Side-chain replacements in a nanobody modelled against molybdenum cofactor guanylyltransferase

The site on this Halobacillus enzyme poses a problem of mixed chemistry: acidic and basic side chains lie close to hydrophobic ones, so a binder must cover nonpolar surface while accommodating charges of both signs. All structures and binding effects described here are computed and await experimental testing.

Target sequence: MIEPSEVCGAILAGGGSTRMGSDKALLPLGEQTVIERITSELSQCCVRVVINQDQPFPTVDPAIEVVHDIFVNAGPLAGLHAVLNHGSEPFVLVSACDTPFIQKEVFYSMFKEASKETQALVPIYGDRLQPLSGIYSRSLLPVVEQLLQDEQRSMRSLLDQINVQYISDFQSISEDMAGDHFFNMNTQDEYASARTLLRKYL

Starting nanobody: QVQLVESGGGLVQAGDSLRLSCAASGRTSDIVFMGWFRQAPGKERERVASIIVFAGHTDYADSVKGRFTISRDNAKRTLYLQMNTLKPEDTAVYYCAARDEFDKMYWGQGTQVTVSS

The predicted pose of the binder on its target:
Amino acid sequence: MIEPSEVCGAILAGGGSTRMGSDKALLPLGEQTVIERITSELSQCCVRVVINQDQPFPTVDPAIEVVHDIFVNAGPLAGLHAVLNHGSEPFVLVSACDTPFIQKEVFYSMFKEASKETQALVPIYGDRLQPLSGIYSRSLLPVVEQLLQDEQRSMRSLLDQINVQYISDFQSISEDMAGDHFFNMNTQDEYASARTLLRKYL
Amino acid sequence: QVQLVESGGGLVQAGDSLRLSCAASGRTSDIVFMGWFRQAPGKERERVASIIVFAGHTDYADSVKGRFTISRDNAKRTLYLQMNTLKPEDTAVYYCAARDEFDKMYWGQGTQVTVSS
């Protein structure tokens, strides 16, 4: 297993192909914004938390570092590259900026399944890969750089090149909690659903 | 646009085996999920087995675990369902399904499997 002291939590809030993630991250959800909820949860299972963005993005907590892409306009892989290049923790836990109800308990179940030899650990939920909710070794930096130099921009391009541990069984996690953890907020209807879902956590 | 054509259905005896095939054509490079679903008389359509194409991850309904095997031939763009130790309750129309990266579902016309006691 890996420990929280070995993990940097990173929220990928940039996206050359979409602007919805950045705008939605600032939406209110109770007394916090979406991004504040995500950083608060990551802070409970990671020794450090950073926000990756390719555009100016105001933060409300000065202790949370902002990490900018080095490969500009190069998709989510560029975001991962930036966070792997920043800091020294052996692992990075990636989180999307549109999943406001992530659960530290799910991340702990992933830490138990990972090892020091893990290159990437990627969840499967709802018959879908969840690469923007996964654990990535900092040792991947050279592979990610080569992919970006070869103009590959997708997380899938990385996963094709490395040994990936996929998990679909989240031991001791209820289906209700897993559903909340992986809930994506991309539309106005989903924002309305998020506001209803928030009542569980008040 | 993706087209799915099932084959291999038929009438068999309890305890027999049967192999279903699903040929995929059209824009299949965008497919991220494939699966087999079935609809028995008087029942709703249910998932039988599925595969996440990229990861090779498979999942099965509890009622078929250990008896059925889903597989895919990437070169032929064909999905298979090997059905062993068939039971009368496996009698249904079996549908092939696929989902693309834009979340659109595609369905075949279905193939009948009938298992007599």

Numbering is sequential along each chain rather than by an antibody scheme, and residues belong to the nanobody unless assigned to the target. Initially, Phe33 in CDR1 rests against target Asp127, while Ile52, Phe54, Ala55 and His57 in CDR2 cover a patch that includes target Ile124, Leu129 and Tyr166. Arg99 and Asp103 in CDR3 engage target Asp127 and Arg128. Each trial modifies the best design so far, called the working design, and is compared with it.

In trial 1, F33Y/S50R/I52L gives much lower predicted affinity. All three original residues border target Asp127, Ser50 only marginally, and Ile52 also meets target Ile124 and Leu129. The variant has no reliable pose. Added bulk may crowd this region, but no single replacement can be blamed.

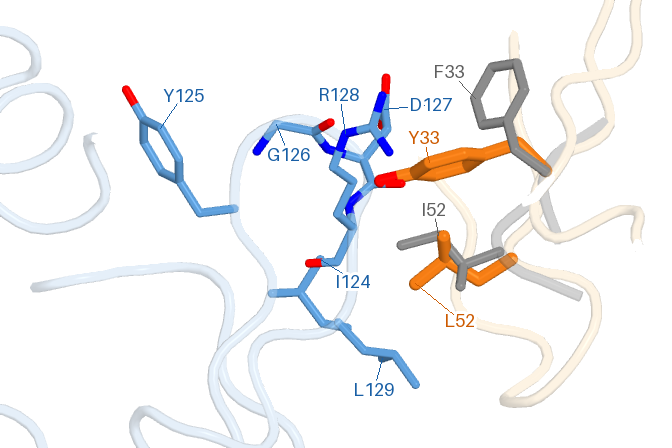
I52L and F33Y overlaid on the earlier pose near target Asp127 and Leu129, with old side chains gray, new ones orange and target residues blue. Throughout, dashed lines are the polar contacts of just the one model drawn; some don't hold up in repeat predictions, and the text doesn't count them.

Trial 2, I52V/F54D/A55M, underperforms badly in silico. Phe54 ordinarily lies against target Leu129, Arg156, Leu159 and Asp160, and Ala55 against target Tyr166. The variant cannot be placed confidently, though a carboxylate near target leucines and an aspartate is a plausible liability.

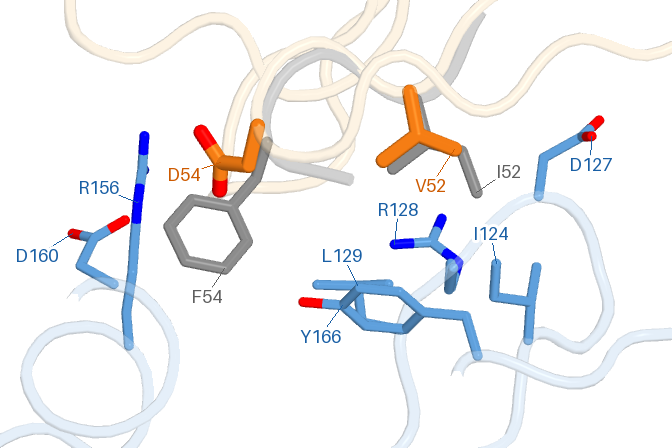
F54D and I52V overlaid on the earlier pose near target Leu129, Arg156 and Asp160.

With F33R/F54P/R99Q in trial 3, predicted affinity is about unchanged. Arg33 makes the hydrogen bond to the backbone of target Asp127 that Gln99 no longer supplies, and inherits the proximity to like-charged target Arg128. Pro54 touches only target Arg156. Asp30 gains a hydrogen bond to target Ser154 and the Ile31 backbone one to target Arg156, which Arg72 also approaches. Gains and losses may cancel, and the variant is not adopted.

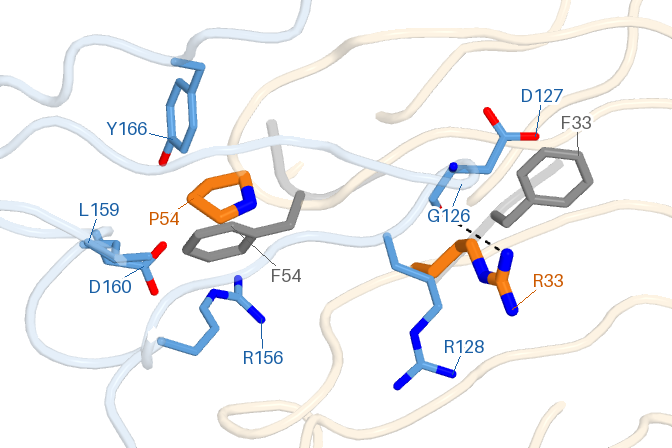
F54P and F33R beside target Asp127, Arg128 and Arg156.

Trial 4 introduces F33K/R99W, and predicted affinity is far lower. No dependable pose emerges. Tryptophan lacks the flexible guanidinium reach with which Arg99 bonds to the backbone of target Asp127, and lysine may not compensate as Arg33 appeared to.

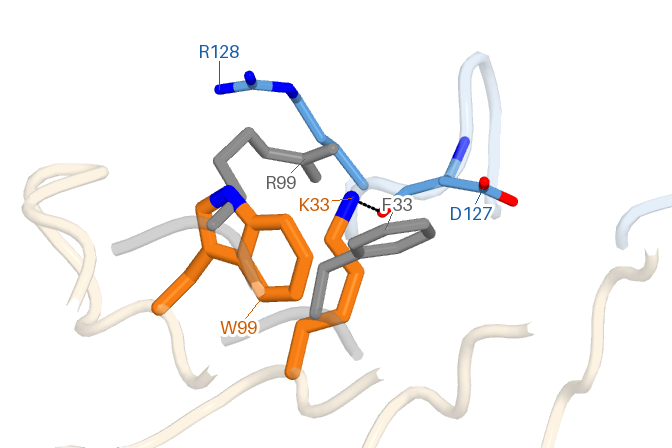
F33K and R99W beside target Asp127 and Arg128.

F33Q/S50G/F54Y, in trial 5, also underperforms by a wide margin in silico. It removes a ring and a hydroxyl beside target Asp127 and adds a hydroxyl to the ring facing target Leu129 and Leu159. With the pose uncertain, their effects cannot be separated.

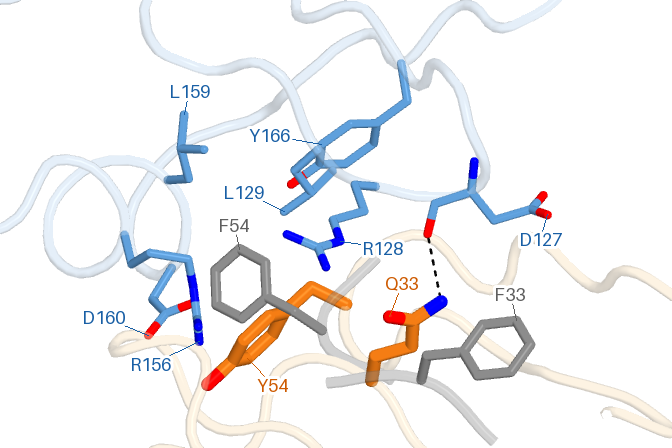
F54Y and F33Q near target Asp127, Leu129 and Leu159.

In trial 6, F33G alone lowers predicted affinity and leaves the binding mode unresolved. Glycine has no side chain to replace the ring against target Asp127. Since arginine is tolerated here in trial 3, the position may need bulk more than aromaticity.

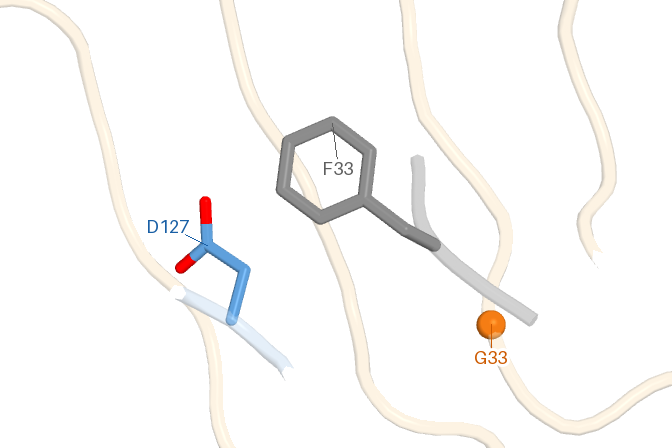
F33G beside target Asp127.

Predicted affinity is much lower for D103Y in trial 7. Asp103 forms a salt bridge with target Arg128 that neutral tyrosine cannot reproduce, and no convincing pose remains. This isolated replacement suggests that the charge pair helps anchor CDR3.

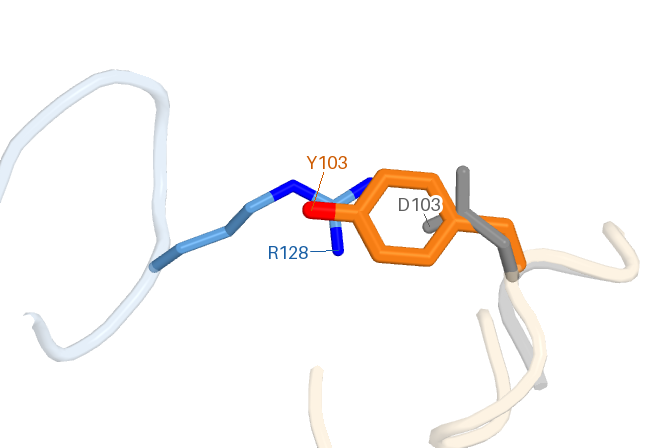
D103Y overlaid on the earlier pose beside target Arg128.

Trial 8, A55Y/H57R, strongly underperforms in silico. Ala55 and His57 sit against target Tyr166 and Ile124, respectively. Larger side chains may not fit against these strand residues, although the model is too uncertain to show a clash.

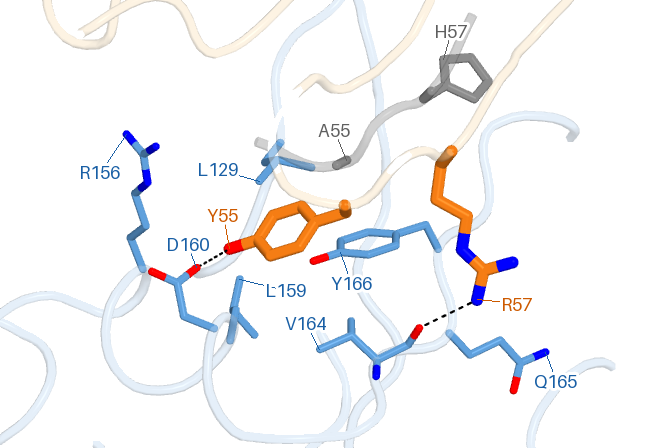
A55Y and H57R near target Leu129, Asp160 and Tyr166.

For F54W/R99L in trial 9, predicted affinity is again far lower, without a settled pose. Leucine cannot donate the Arg99 hydrogen bond to target Asp127, and tryptophan may be too broad for the space by target Leu129 and Arg156. Either could be responsible.

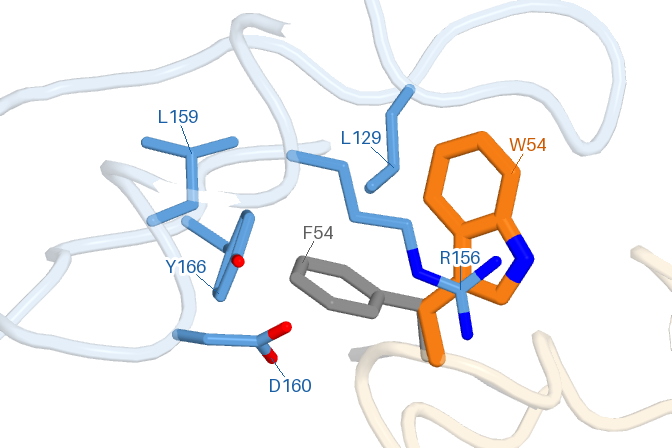
F54W overlaid on the earlier pose near target Leu129, Arg156 and Asp160.

S50E/I52D, in trial 10, markedly underperforms in silico. New contacts cannot be assigned, but both carboxylates would lie near acidic target Asp127, and Ile52 would no longer cover target Ile124 and Leu129. Repulsion and lost hydrophobic contact are reasonable explanations.

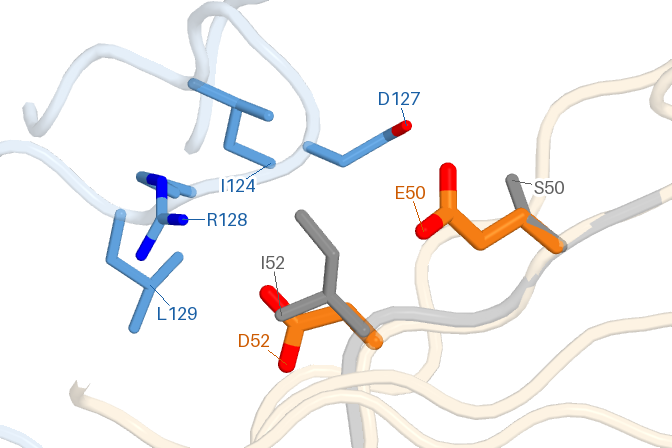
I52D and S50E overlaid on the earlier pose near target Ile124, Asp127 and Leu129.

Trial 11 combines F33Y/I52F/F54Q and yields much lower predicted affinity. Side chains grow beside target Asp127, while a polar amide replaces the ring over target Leu129. Crowding is possible, but the pose is unreliable. The starting nanobody remains the working design.

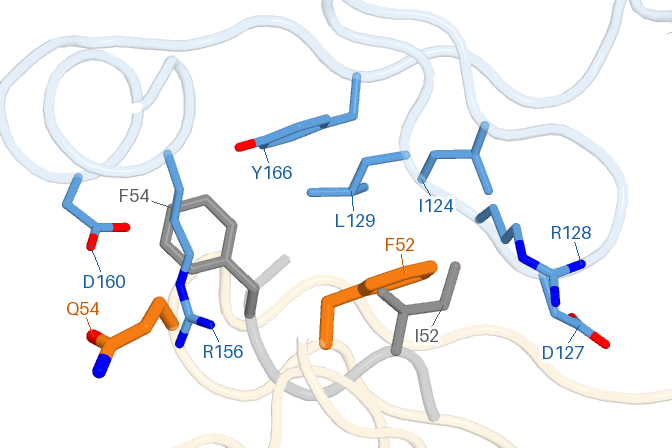
I52F and F54Q near target Ile124, Asp127, Leu129 and Arg156.

In trial 12, V32D outperforms the working design in silico. Val32 in CDR1 makes no persistent contact, whereas Asp32 just reaches target Arg128 and Arg156. Such light contact suggests that the benefit comes from electrostatic attraction to these arginines. V32D is carried forward.

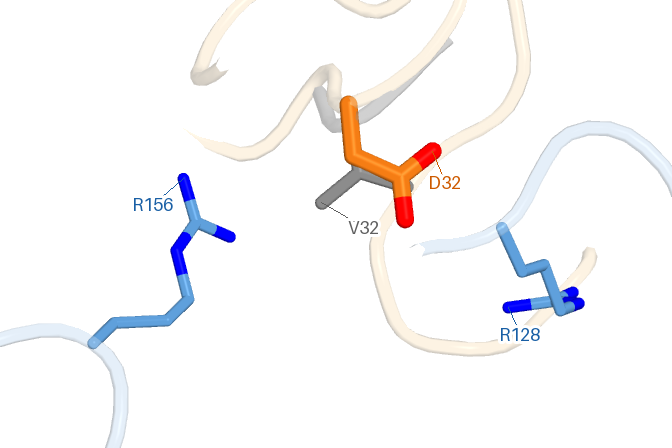
V32D beside target Arg128 and Arg156.

Predicted affinity is lower with I52V in trial 13. In the current working design Ile52 meets target Asp127 and Leu129, and valine keeps both partners. Contacts therefore do not explain the decline, though the shorter side chain may fill the space less well. The variant is set aside.

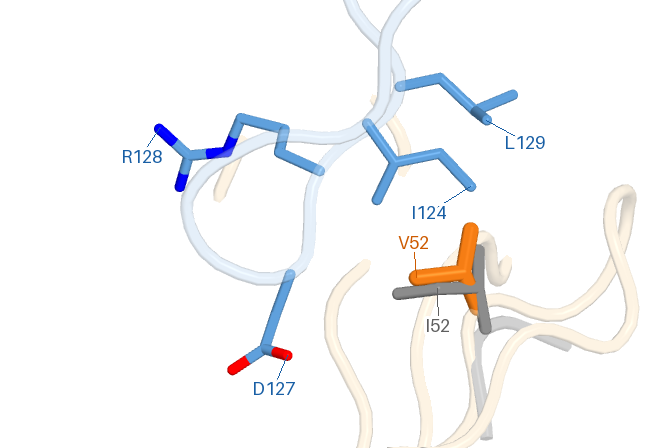
I52V near target Ile124, Asp127 and Leu129.

Trial 14, I52V/F54R/F102D, gives higher predicted affinity. Like phenylalanine, Arg54 lies against target Leu129 and Arg156. It loses target Leu159 and brings a like charge near target Arg156, but forms a salt bridge with target Asp160. Val52 keeps the Ile52 contacts, and position 102 in CDR3 stays off the target. Elsewhere, Asp32 forms a salt bridge with target Arg156, Glu101 settles against that arginine, and Ala55 reaches target Ile124.

Because I52V alone is unfavorable, the gain probably comes from F54R, F102D or the combination. Arginine plausibly suits this spot by offering both a nonpolar stem and a charged tip. All three replacements enter the working design.

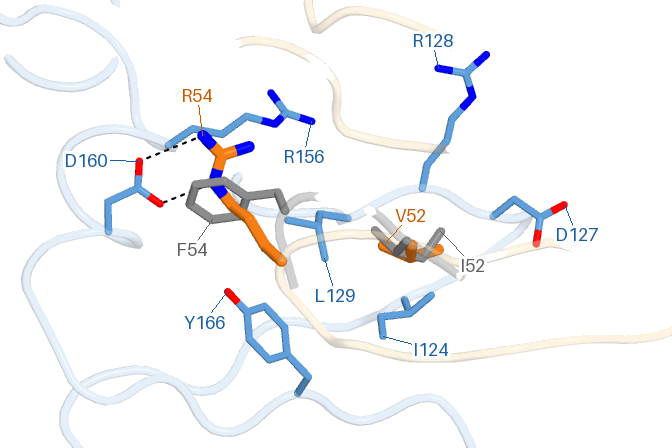
F54R and I52V near target Leu129, Arg156 and Asp160.

A55E, in trial 15, underperforms severely in silico and gives no trustworthy pose. Ala55 nestles against target Ile124 and Tyr166, where glutamate would add bulk and a charge that is costly to bury. A preference for a small side chain also fits the earlier methionine and tyrosine variants.

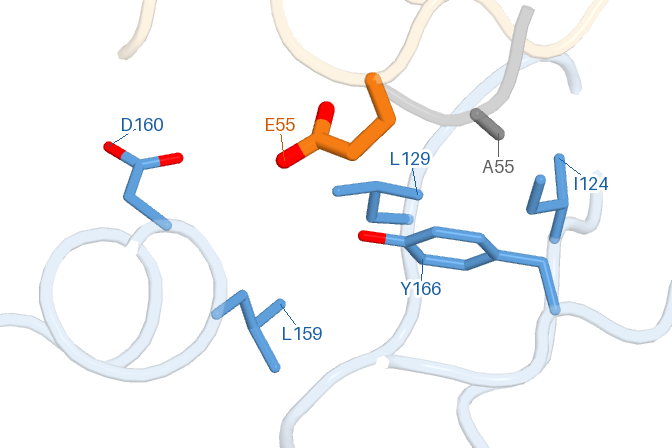
A55E near target Ile124, Asp160 and Tyr166.

With G56N/E101D in trial 16, predicted affinity is higher. Glu101 merely rests against target Arg156, while the shorter Asp101 adds a salt bridge. Position 56 in CDR2 makes no lasting contact before or after, and framework Arg47 now meets target Asp127. Better carboxylate placement is a likely explanation, although E101D is not tested alone. Both replacements are retained.

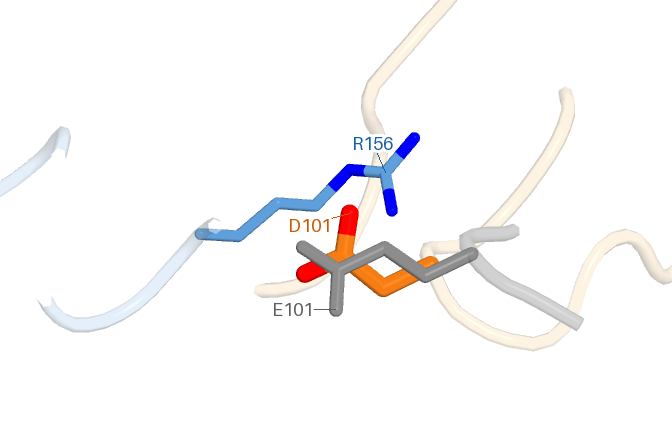
E101D beside target Arg156.

Trial 17, I31G/K104N/M105D, underperforms in silico and is not kept. None of these CDR1 and CDR3 positions steadily touches the target in either form. Asp32 gains contact with target Leu129, but Arg47 loses target Asp127 and Ala55 loses target Ile124, suggesting an indirect effect on loop shape or orientation.

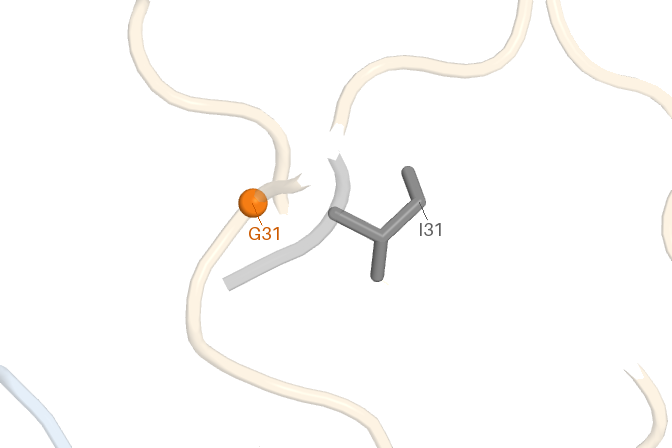
I31G, with no target residue near enough to be drawn.

The best design overall is that of trial 16, carrying V32D/I52V/F54R/G56N/E101D/F102D. Its predicted affinity is far higher than that of the starting nanobody, and its interface is modelled with confidence.

Final sequence: QVQLVESGGGLVQAGDSLRLSCAASGRTSDIDFMGWFRQAPGKERERVASIVVRANHTDYADSVKGRFTISRDNAKRTLYLQMNTLKPEDTAVYYCAARDDDDKMYWGQGTQVTVSS

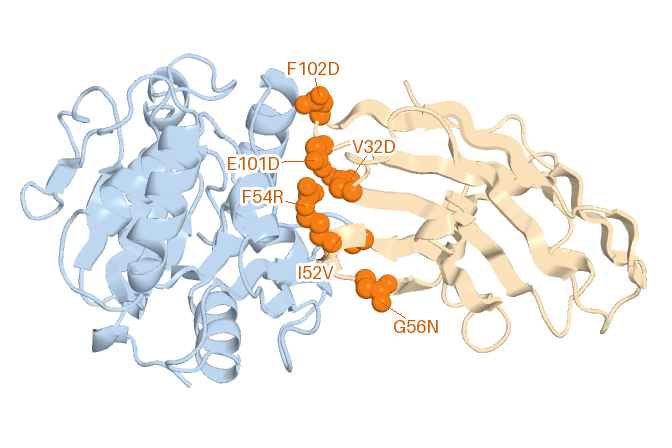
The final complex, with the target pale blue, the nanobody pale orange and side chains that differ from the start as orange spheres.

For this target, the predictions favor charge pairing around a compact hydrophobic contact. Acidic side chains at positions 32 and 101 pair with target Arg156, Asp103 with target Arg128, and Arg54 with target Asp160 while also covering target Leu129. Target Asp127 receives a salt bridge from Arg47, a hydrogen bond from Ser50, a bond to its backbone from Arg99 and packing from a substantial side chain at position 33. A branched aliphatic residue at 52, a small one at 55 and histidine at 57 cover target Leu129, Tyr166 and Ile124.

The predictions disfavor glycine at 33, tyrosine in place of Asp103 and glutamate at 55. Less directly, they argue against other large residues at 55, crowding or further acids beside target Asp127, which already has Asp59 nearby, and hydrophobic replacements for Arg99.